The target was interleukin-1 from Laurasiatheria: MSFLEDSGVKMESEDWERDEPHGCSEDLARSPLEPGPSLTSISSAHSCPKVKALYPEKFSIHDQDHKVLVLDSDTLRAVPFKTYIRPEMFFVLASSLSSASKEKGSPILLAVCKGELCLCCEKDKRQSQPSLQLKKKKLTNLAAQKESARQPFIFYRTKVGSQNRLESAAHPGWFICTSCNSGEPVGVTNVLGKRKHTEFSFHRAETSPSEVSG

The starting binder was this nanobody, numbered sequentially rather than by an antibody scheme: EVQLVESGGGLVQPGGSLTLSCAASGFTVSKNTMAWYRQAPGKKRELVAYISKFGITRYMDSVKGRFTISRDNAKNSVYLQMNSLRAEDTAVYYCAKLLPDGSLFSDNAKAYWGQGTLVTVSS

Modelled complex:
Amino acid sequence: MSFLEDSGVKMESEDWERDEPHGCSEDLARSPLEPGPSLTSISSAHSCPKVKALYPEKFSIHDQDHKVLVLDSDTLRAVPFKTYIRPEMFFVLASSLSSASKEKGSPILLAVCKGELCLCCEKDKRQSQPSLQLKKKKLTNLAAQKESARQPFIFYRTKVGSQNRLESAAHPGWFICTSCNSGEPVGVTNVLGKRKHTEFSFHRAETSPSEVSG
Amino acid sequence: EVQLVESGGGLVQPGGSLTLSCAASGFTVSKNTMAWYRQAPGKKRELVAYISKFGITRYMDSVKGRFTISRDNAKNSVYLQMNSLRAEDTAVYYCAKLLPDGSLFSDNAKAYWGQGTLVTVSS
Repeated sequence: MSFLEDSGVKMESEDWERDEPHGCSEDLARSPLEPGPSLTSISSAHSCPKVKALYPEKFSIHDQDHKVLVLDSDTLRAVPFKTYIRPEMFFVLASSLSSASKEKGSPILLAVCKGELCLCCEKDKRQSQPSLQLKKKKLTNLAAQKESARQPFIFYRTKVGSQNRLESAAHPGWFICTSCNSGEPVGVTNVLGKRKHTEFSFHRAETSPSEVSG
Repeated sequence: EVQLVESGGGLVQPGGSLTLSCAASGFTVSKNTMAWYRQAPGKKRELVAYISKFGITRYMDSVKGRFTISRDNAKNSVYLQMNSLRAEDTAVYYCAKLLPDGSLFSDNAKAYWGQGTLVTVSS
């Protein structure tokens, strides 16, 4: 059905990336005259290794059942793909832990909303089990913090075939998951099984209009 | 008790502007996701824009760049600035407070609803 309407899609792709106000940019621009403290320090590679690799990679994320992850208000949900639904753009940075081992996978930080909402696995003081939460934090500022502050936000990315598992560094054995039911919140689970999907495909979303190689 | 009272609807020519207001009582606007929905005759209610408790705003594609959702915490109110109005924007507009476990994208979003305010764009 949608085979023949692609002639204008390429222009929409660039408009999507540039004119894609998931609301985050407009909200984040709500304080353009009062940027976060880290923004006022301007530029200098203060403690960042000014390697070009501090630029987050962009992905959309799908679960094993081909549901796409979307931000529904302040909750991540897995929903079936539909042409009017835009998968949420995830921003991914490599991170490091002194206790990391190569058997646990690659430690990463995950954020949505152009890096302004970071994924976090912590225990609520009312609950005995950890949960997946979104915290309003700039990803690049988080990446520069000490290990103890970063650890609740770190997930080990492990390849399983063409898929990925995402294990909480702060809560070993707990993995990001989706329900087999559509539209339910993305969470974490310590039980790998039939009712929960813990494997995800990462789909690179870069258009790279500014990169040079081609 | 949760109450939402919309105002600011009316008749406007294409290309014109309106500001819708939603006065809220019984809860704090800034601690909740607030949304505007609209329903044209014979059509199902659709999400127009929302502002989350994090202050994140999002819009349906057909209104991006023309509509702006905002809130005023001192007045406990939510607004929808509508510019460059078109005939297809004609609808009853509803302010909504999303329930904590609700989804903005379900057919019957679980929310408290206002009574609605009619916007008519004549042409």

All structures and binding outcomes described here were computed, and none was measured.

The first variant combined T57R and S103E, and predicted affinity fell sharply. In the starting design, CDR2 residue Thr57 hydrogen bonded to the backbone of target Gly23, and CDR3 residue Ser103 to target Asp72. The variant could not be placed reliably. A glutamate facing Asp72 would put two negative charges together, a plausible cause, though neither replacement was tested alone.

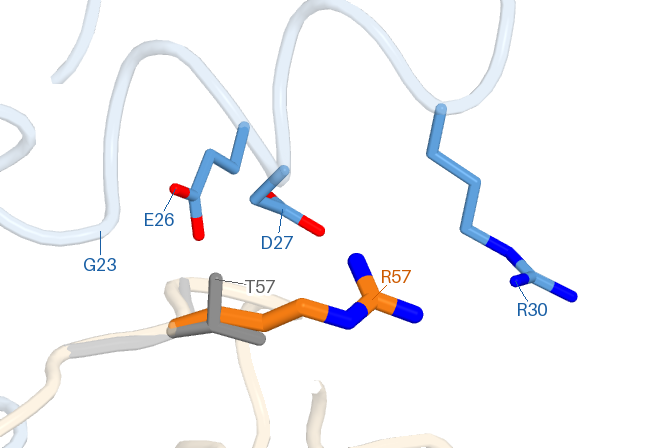
T57R overlaid on the earlier pose near target Gly23, Glu26, Asp27 and Arg30, with the old side chain gray, the new one orange and target residues blue. In every panel, a dashed line is a polar contact in that particular model; a bond that most other predictions lack is treated as absent in the text.

T57R paired with Y59R was expected to be a stronger binder than the starting design. Arg57 gave up the hydrogen bonds to target Gly23 and only grazed it, while Arg59 brushed target Trp16 and Glu17, where tyrosine had made no lasting contact. The pose shifted: binder Thr33 and Ser52 gained hydrogen bonds to target Asp74, binder Lys53 lost its salt bridge there, and binder Lys64 escaped the like charge of target Arg86. The gain may have come from this reseating more than from either arginine's own contacts. This variant became the template for further replacements.

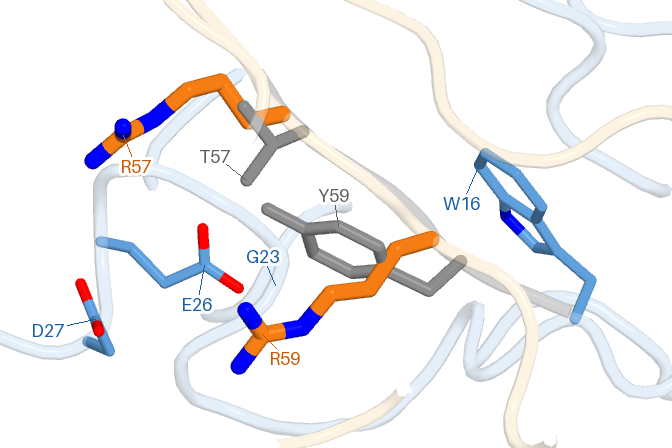
T57R and Y59R with target Trp16, Gly23, Glu26 and Asp27.

With I56Y and R58E in CDR2, the variant was far inferior to the template by the score. Binder Ile56 had rested against target Cys24, Cys113 and Leu117, while Arg58 lay against target Trp16 and formed a salt bridge with target Glu88. No dependable pose emerged. The charge reversal probably turned attraction into repulsion, and tyrosine may also have fitted the nonpolar patch poorly.

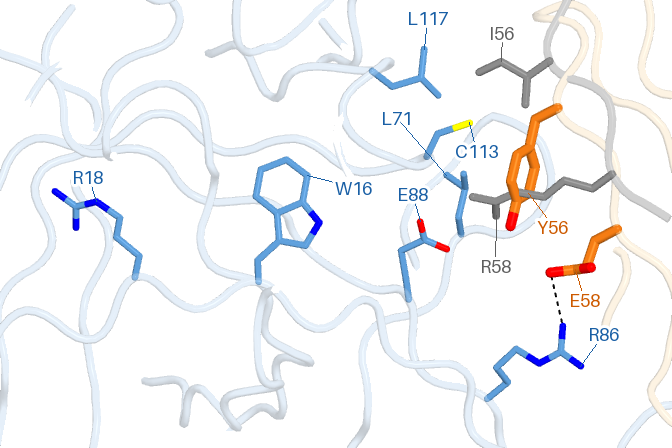
R58E and I56Y with target Trp16, Arg18, Leu71, Arg86, Glu88, Cys113 and Leu117.

R59D and S103T lowered predicted affinity greatly. The template's Arg59 lay lightly against target Trp16 and Glu17, and its Ser103 bonded to target Asp72. The new arrangement was uncertain, but aspartate could have been repelled by Glu17. Threonine keeps a hydroxyl, although its extra methyl group may have restricted how that hydroxyl could point.

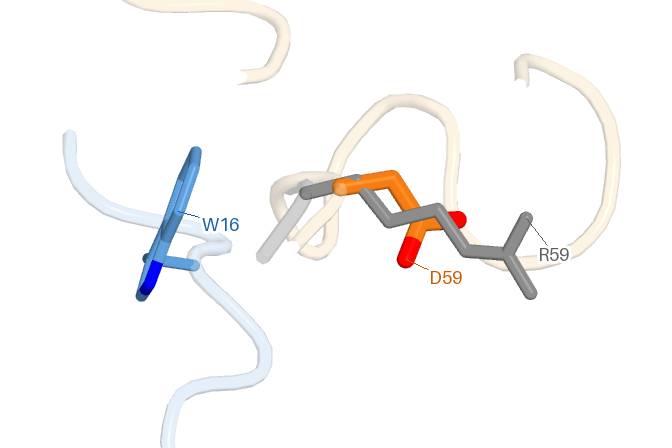
R59D superimposed on the earlier pose beside target Trp16.

The variant carrying F54Y and R59L was expected to be a much weaker binder. Binder Phe54 had nestled among target Asp74, Leu117, Leu134 and Lys136. Tyr54 kept the Asp74 contact and a backbone hydrogen bond to Lys136 but lost both leucines, suggesting that a polar ring tip suited them poorly. Leu59 found no stable partner, and as the pose moved, binder Thr33 lost its hydrogen bond to target Asp74.

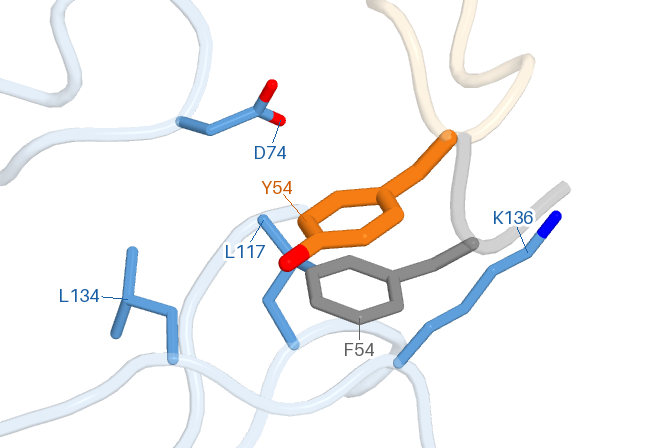
F54Y with target Asp74, Leu117, Leu134 and Lys136.

S52N and F54R came next, and predicted affinity dropped steeply. Binder Ser52 had hydrogen bonded to target Asp74, next to the site occupied by Phe54. The variant had no trustworthy placement. Arginine would bring a charge to the target's two leucines and close to its Lys136, a likely penalty, but this pair could not separate that from the effect of Asn52.

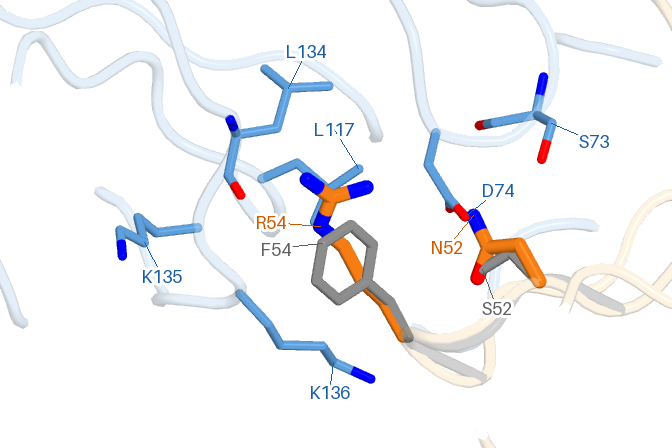
F54R and S52N laid onto the earlier pose, with target Ser73, Asp74, Leu117, Leu134, Lys135 and Lys136.

Combining K53N with F105H gave a variant far inferior by the score. In the template, Lys53 leaned on target Asp74 and Phe105 on target Asp72. New contacts could not be assigned. Removing a positive charge beside an aspartate may have hurt, as may exchanging the CDR3 phenyl ring for a smaller, more polar one.

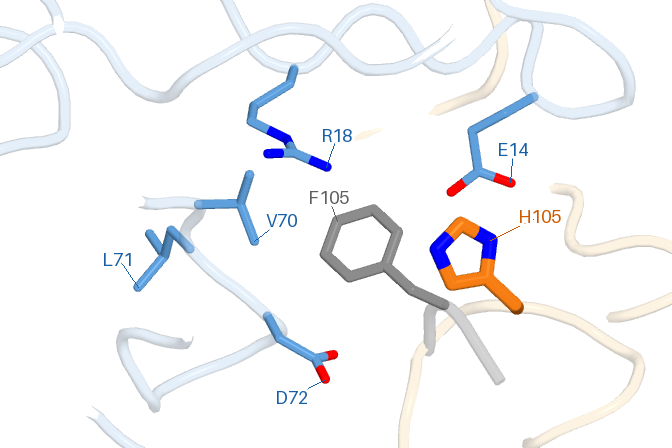
F105H overlaid on the earlier pose, with target Glu14, Arg18, Val70, Leu71 and Asp72.

Predicted affinity fell a long way with R57L and S103P. Binder Arg57 had only skimmed target Gly23, whereas Ser103 held a hydrogen bond to target Asp72. Proline has no hydroxyl or backbone NH and constrains the loop, making it the likelier cause, although there was no reliable structure to confirm this.

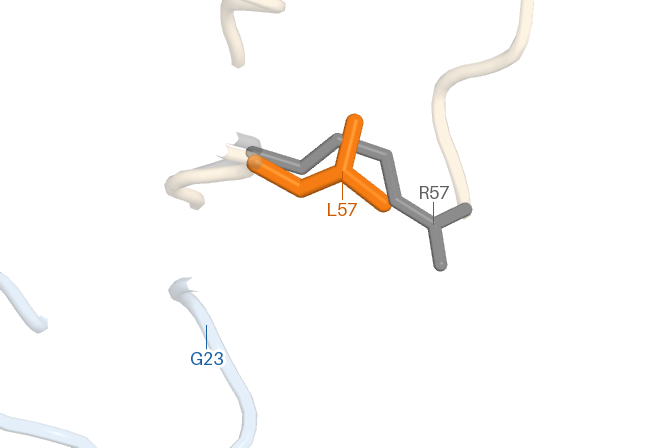
R57L placed on the earlier pose next to target Gly23.

T33H in CDR1 and G55A in CDR2 were expected to make a far weaker binder. Thr33 had sat against target Ser73 and hydrogen bonded to both it and Asp74, while binder Gly55 had no persistent contact. The pose was left unresolved. Histidine may have been too large for this close polar contact, and alanine could have strained a turn that relied on glycine's flexibility.

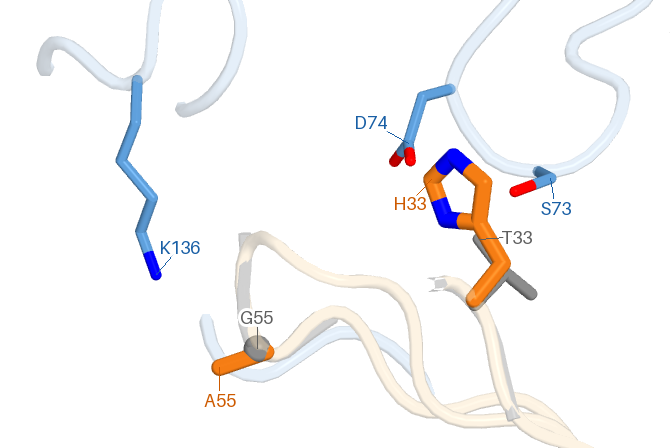
T33H and G55A superimposed on the earlier pose, with target Ser73, Asp74 and Lys136.

The variant with R59F and S103Y was inferior to the template by the score. It adopted a different pose, in which Phe59 grazed target Phe3 and Asp6 instead of Trp16 and Glu17. Tyr103 lay against target Asp72 and Arg77 without the serine's hydrogen bond. The new aromatic contacts apparently did not repay what was lost.

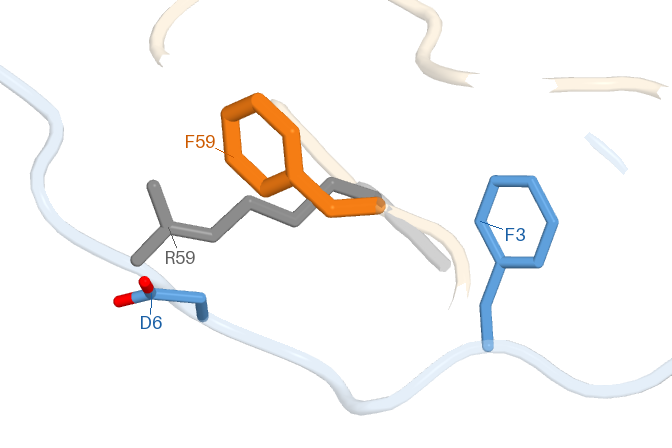
R59F near target Phe3 and Asp6, with the old binder laid onto the new pose.

With L104I and A109P, both in CDR3, predicted affinity rose. Ile104 kept the backbone hydrogen bond to target Asp72 and now rested on that residue, where leucine had rested on target Ser73. Binder position 109 made no regular contact before or after. The pose shifted, bringing framework Leu47 against target Met11. A branched residue and a proline might have steadied the loop, but their contributions were not separated. The variant became the template, carrying T57R and Y59R as well.

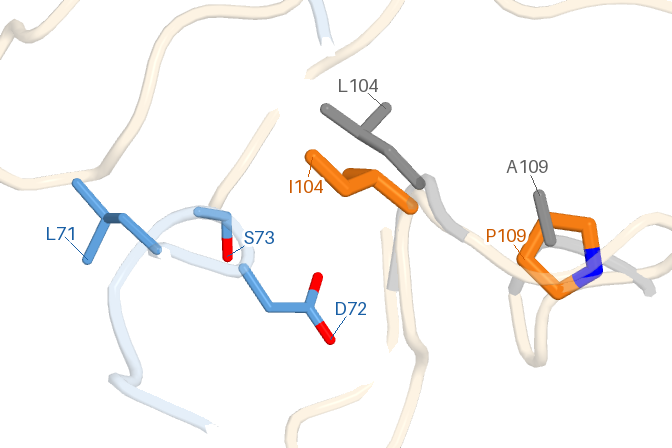
L104I and A109P with target Leu71, Asp72 and Ser73.

On this template, S103P with F105Y was expected to be a much weaker binder. Ser103's hydrogen bond to target Asp72 gave way to faint proline contacts with target Asp72 and Arg77. Phe105 had pressed against target Val70 and Asp72, but in the shifted pose Tyr105 scarcely reached Asp72. Both CDR3 positions loosened their hold, which plausibly explained the loss.

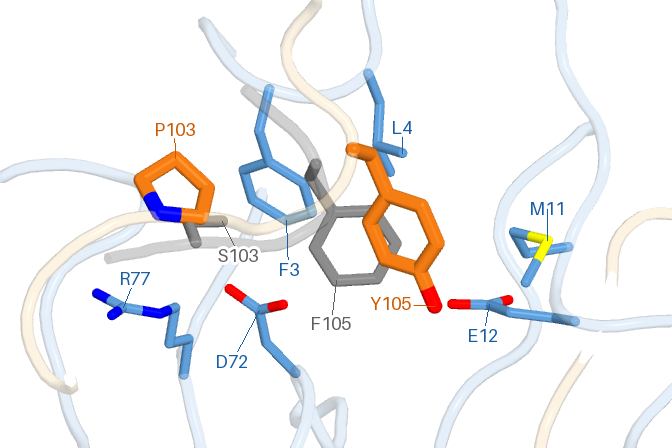
F105Y and S103P with target Phe3, Leu4, Met11, Glu12, Asp72 and Arg77, the old binder overlaid on the new pose.

T33Y and S103N together were far inferior by the score. They replaced two small hydroxyl residues of the binder, Thr33 bonded to target Ser73 and Asp74, and Ser103 bonded to target Asp72. No clear binding mode was found. As with histidine earlier, a ring at position 33 may have crowded the target, and asparagine may not have matched the serine's geometry.

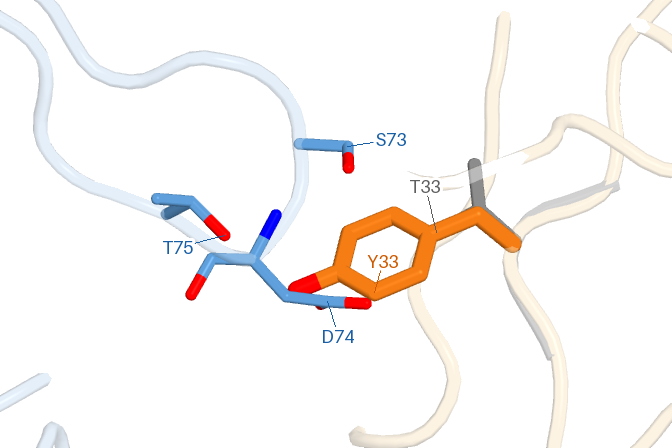
T33Y laid onto the earlier pose beside target Ser73, Asp74 and Thr75.

When I56R was joined with R59N, predicted affinity fell. Ile56 had touched target Cys113; Arg56 kept that contact, reached target Trp16 and Leu71, bonded to the Ser73 backbone and formed a salt bridge with Asp74. Position 59 traded glancing contacts with target Met11 and Trp16 for one with Ser13. In the shifted pose, binder Ile51 and Gly55 engaged target Glu17, and binder Lys53 gained a backbone hydrogen bond to target Asp74. However, binder Arg58 lost its salt bridge to target Glu88. That loss, or the cost of burying arginine, may have outweighed the additions.

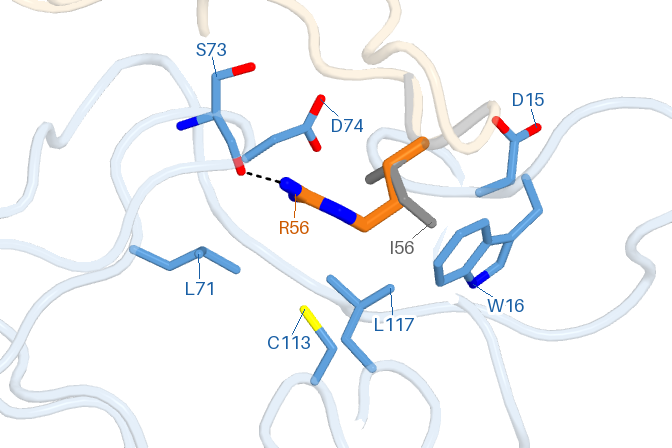
I56R with target Asp15, Trp16, Leu71, Ser73, Asp74, Cys113 and Leu117, the old binder superimposed on the new pose.

A variant bearing S52K and S103I was expected to be a far weaker binder. The template's Ser52 lay just within reach of target Ser73 and Asp74, and its Ser103 bonded to target Asp72. With the placement uncertain, the reasons were tentative: lysine may have been too long despite its complementary charge, and isoleucine's side chain cannot hydrogen bond.

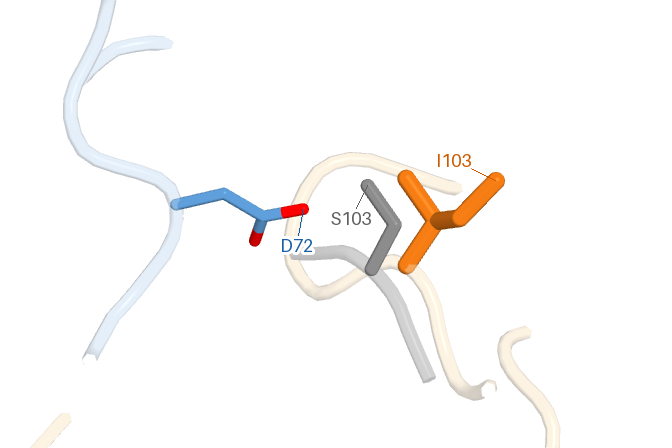
S103I overlaid on the earlier pose at target Asp72.

S103D with I104V brought a large fall in predicted affinity. Both original residues had engaged target Asp72, and the variant yielded no credible pose. Valine could in principle keep the backbone hydrogen bond while offering less surface. Aspartate, like the glutamate tried earlier, would face a like charge and seemed the greater liability.

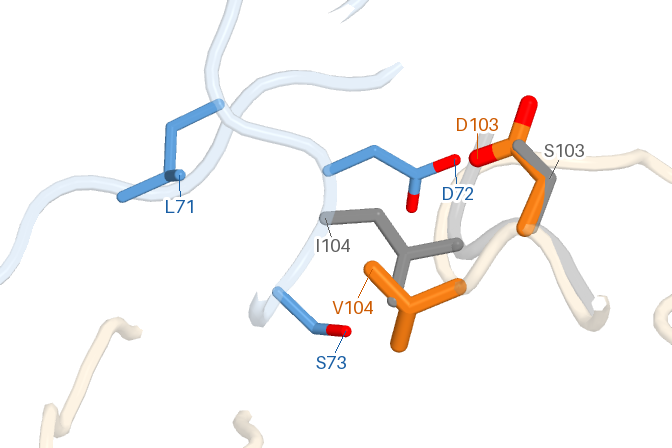
S103D and I104V placed on the earlier pose, with target Leu71, Asp72 and Ser73.

F54H and R59I made a variant far inferior to the template by the score. His54 stayed against target Asp74, Leu117 and Lys136 and hydrogen bonded to Asp74, but met Leu134 through a bond to its backbone instead of phenylalanine's packing. The binder's backbone also gained bonds, from position 54 to target Lys136 and from Lys53 to target Asp74. Ile59 lost arginine's light touch on target Met11 and Trp16, and the shift pulled binder Leu47 and Tyr50 off Met11. Added hydrogen bonds seemed a poor exchange for nonpolar contact.

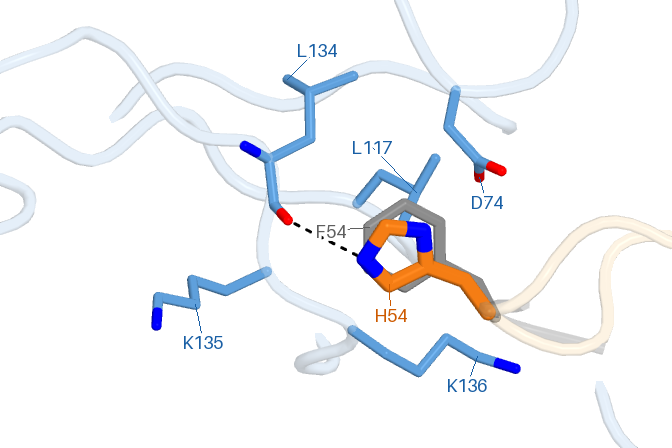
F54H with target Asp74, Leu117, Leu134, Lys135 and Lys136, the old binder laid onto the new pose.

S52N with D101G was expected to be a stronger binder. Where Ser52 had only grazed target Ser73 and Asp74, Asn52 settled against Ser73 and hydrogen bonded to its backbone. CDR3 residue Asp101 had lacked a stable contact, and Gly101 lightly met target Arg77 in the shifted pose. Asparagine's longer reach may have helped, as may removing a negative charge near an acidic surface. The result also suggested that F54R had driven the earlier loss involving S52N. Both replacements were kept.

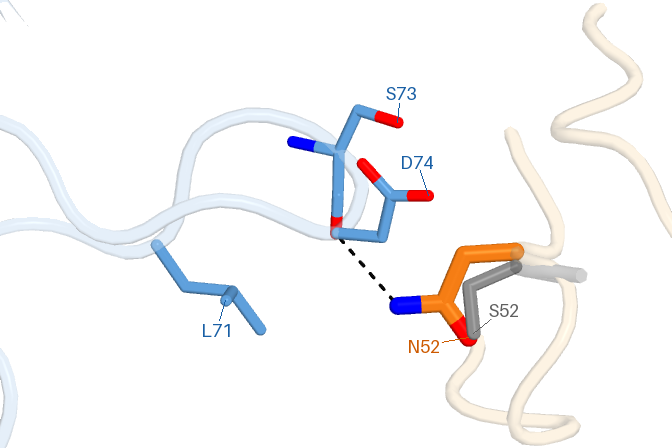
S52N with target Leu71, Ser73 and Asp74.

That variant was the best overall. It carried S52N, T57R, Y59R, D101G, L104I and A109P, and its predicted affinity was far above that of the starting design, although its interface was modelled with only moderate confidence. Its sequence was: EVQLVESGGGLVQPGGSLTLSCAASGFTVSKNTMAWYRQAPGKKRELVAYINKFGIRRRMDSVKGRFTISRDNAKNSVYLQMNSLRAEDTAVYYCAKLLPGGSIFSDNPKAYWGQGTLVTVSS

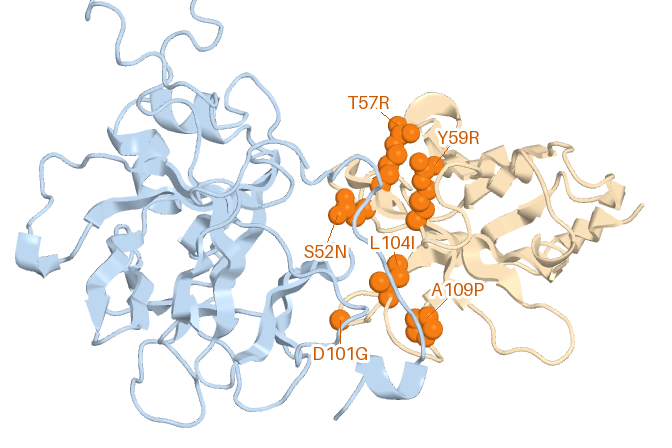
The whole final complex, with the target pale blue, the binder pale orange and side chains that differ from the start as orange spheres.

The predictions favored a close polar fit around target Asp72, Ser73 and Asp74. On the binder, that meant a small hydroxyl at Thr33 and an amide at Asn52 for Ser73, a positive Lys53 for Asp74, and Ser103 and the Ile104 backbone for Asp72. Nonpolar side chains flanked this center: Phe54 on target Leu117 and Leu134, Ile56 on target Cys113, and Leu47, Tyr50, Met60 and Phe105 around target Met11. Binder Arg58 and Arg59 supplied salt bridges to target Glu88 and Asp15, respectively.

The predictions disfavored rings at binder position 33, lysine at 52, more polar residues at 54, 56 and 105, and acids at 58, 59 and 103. Every variant that replaced Ser103 or Arg59 lost ground, and extra hydrogen bonds did not rescue variants that gave up the Glu88 salt bridge or the packing on Met11. Because replacements always came in pairs, these preferences remain inferences about individual positions.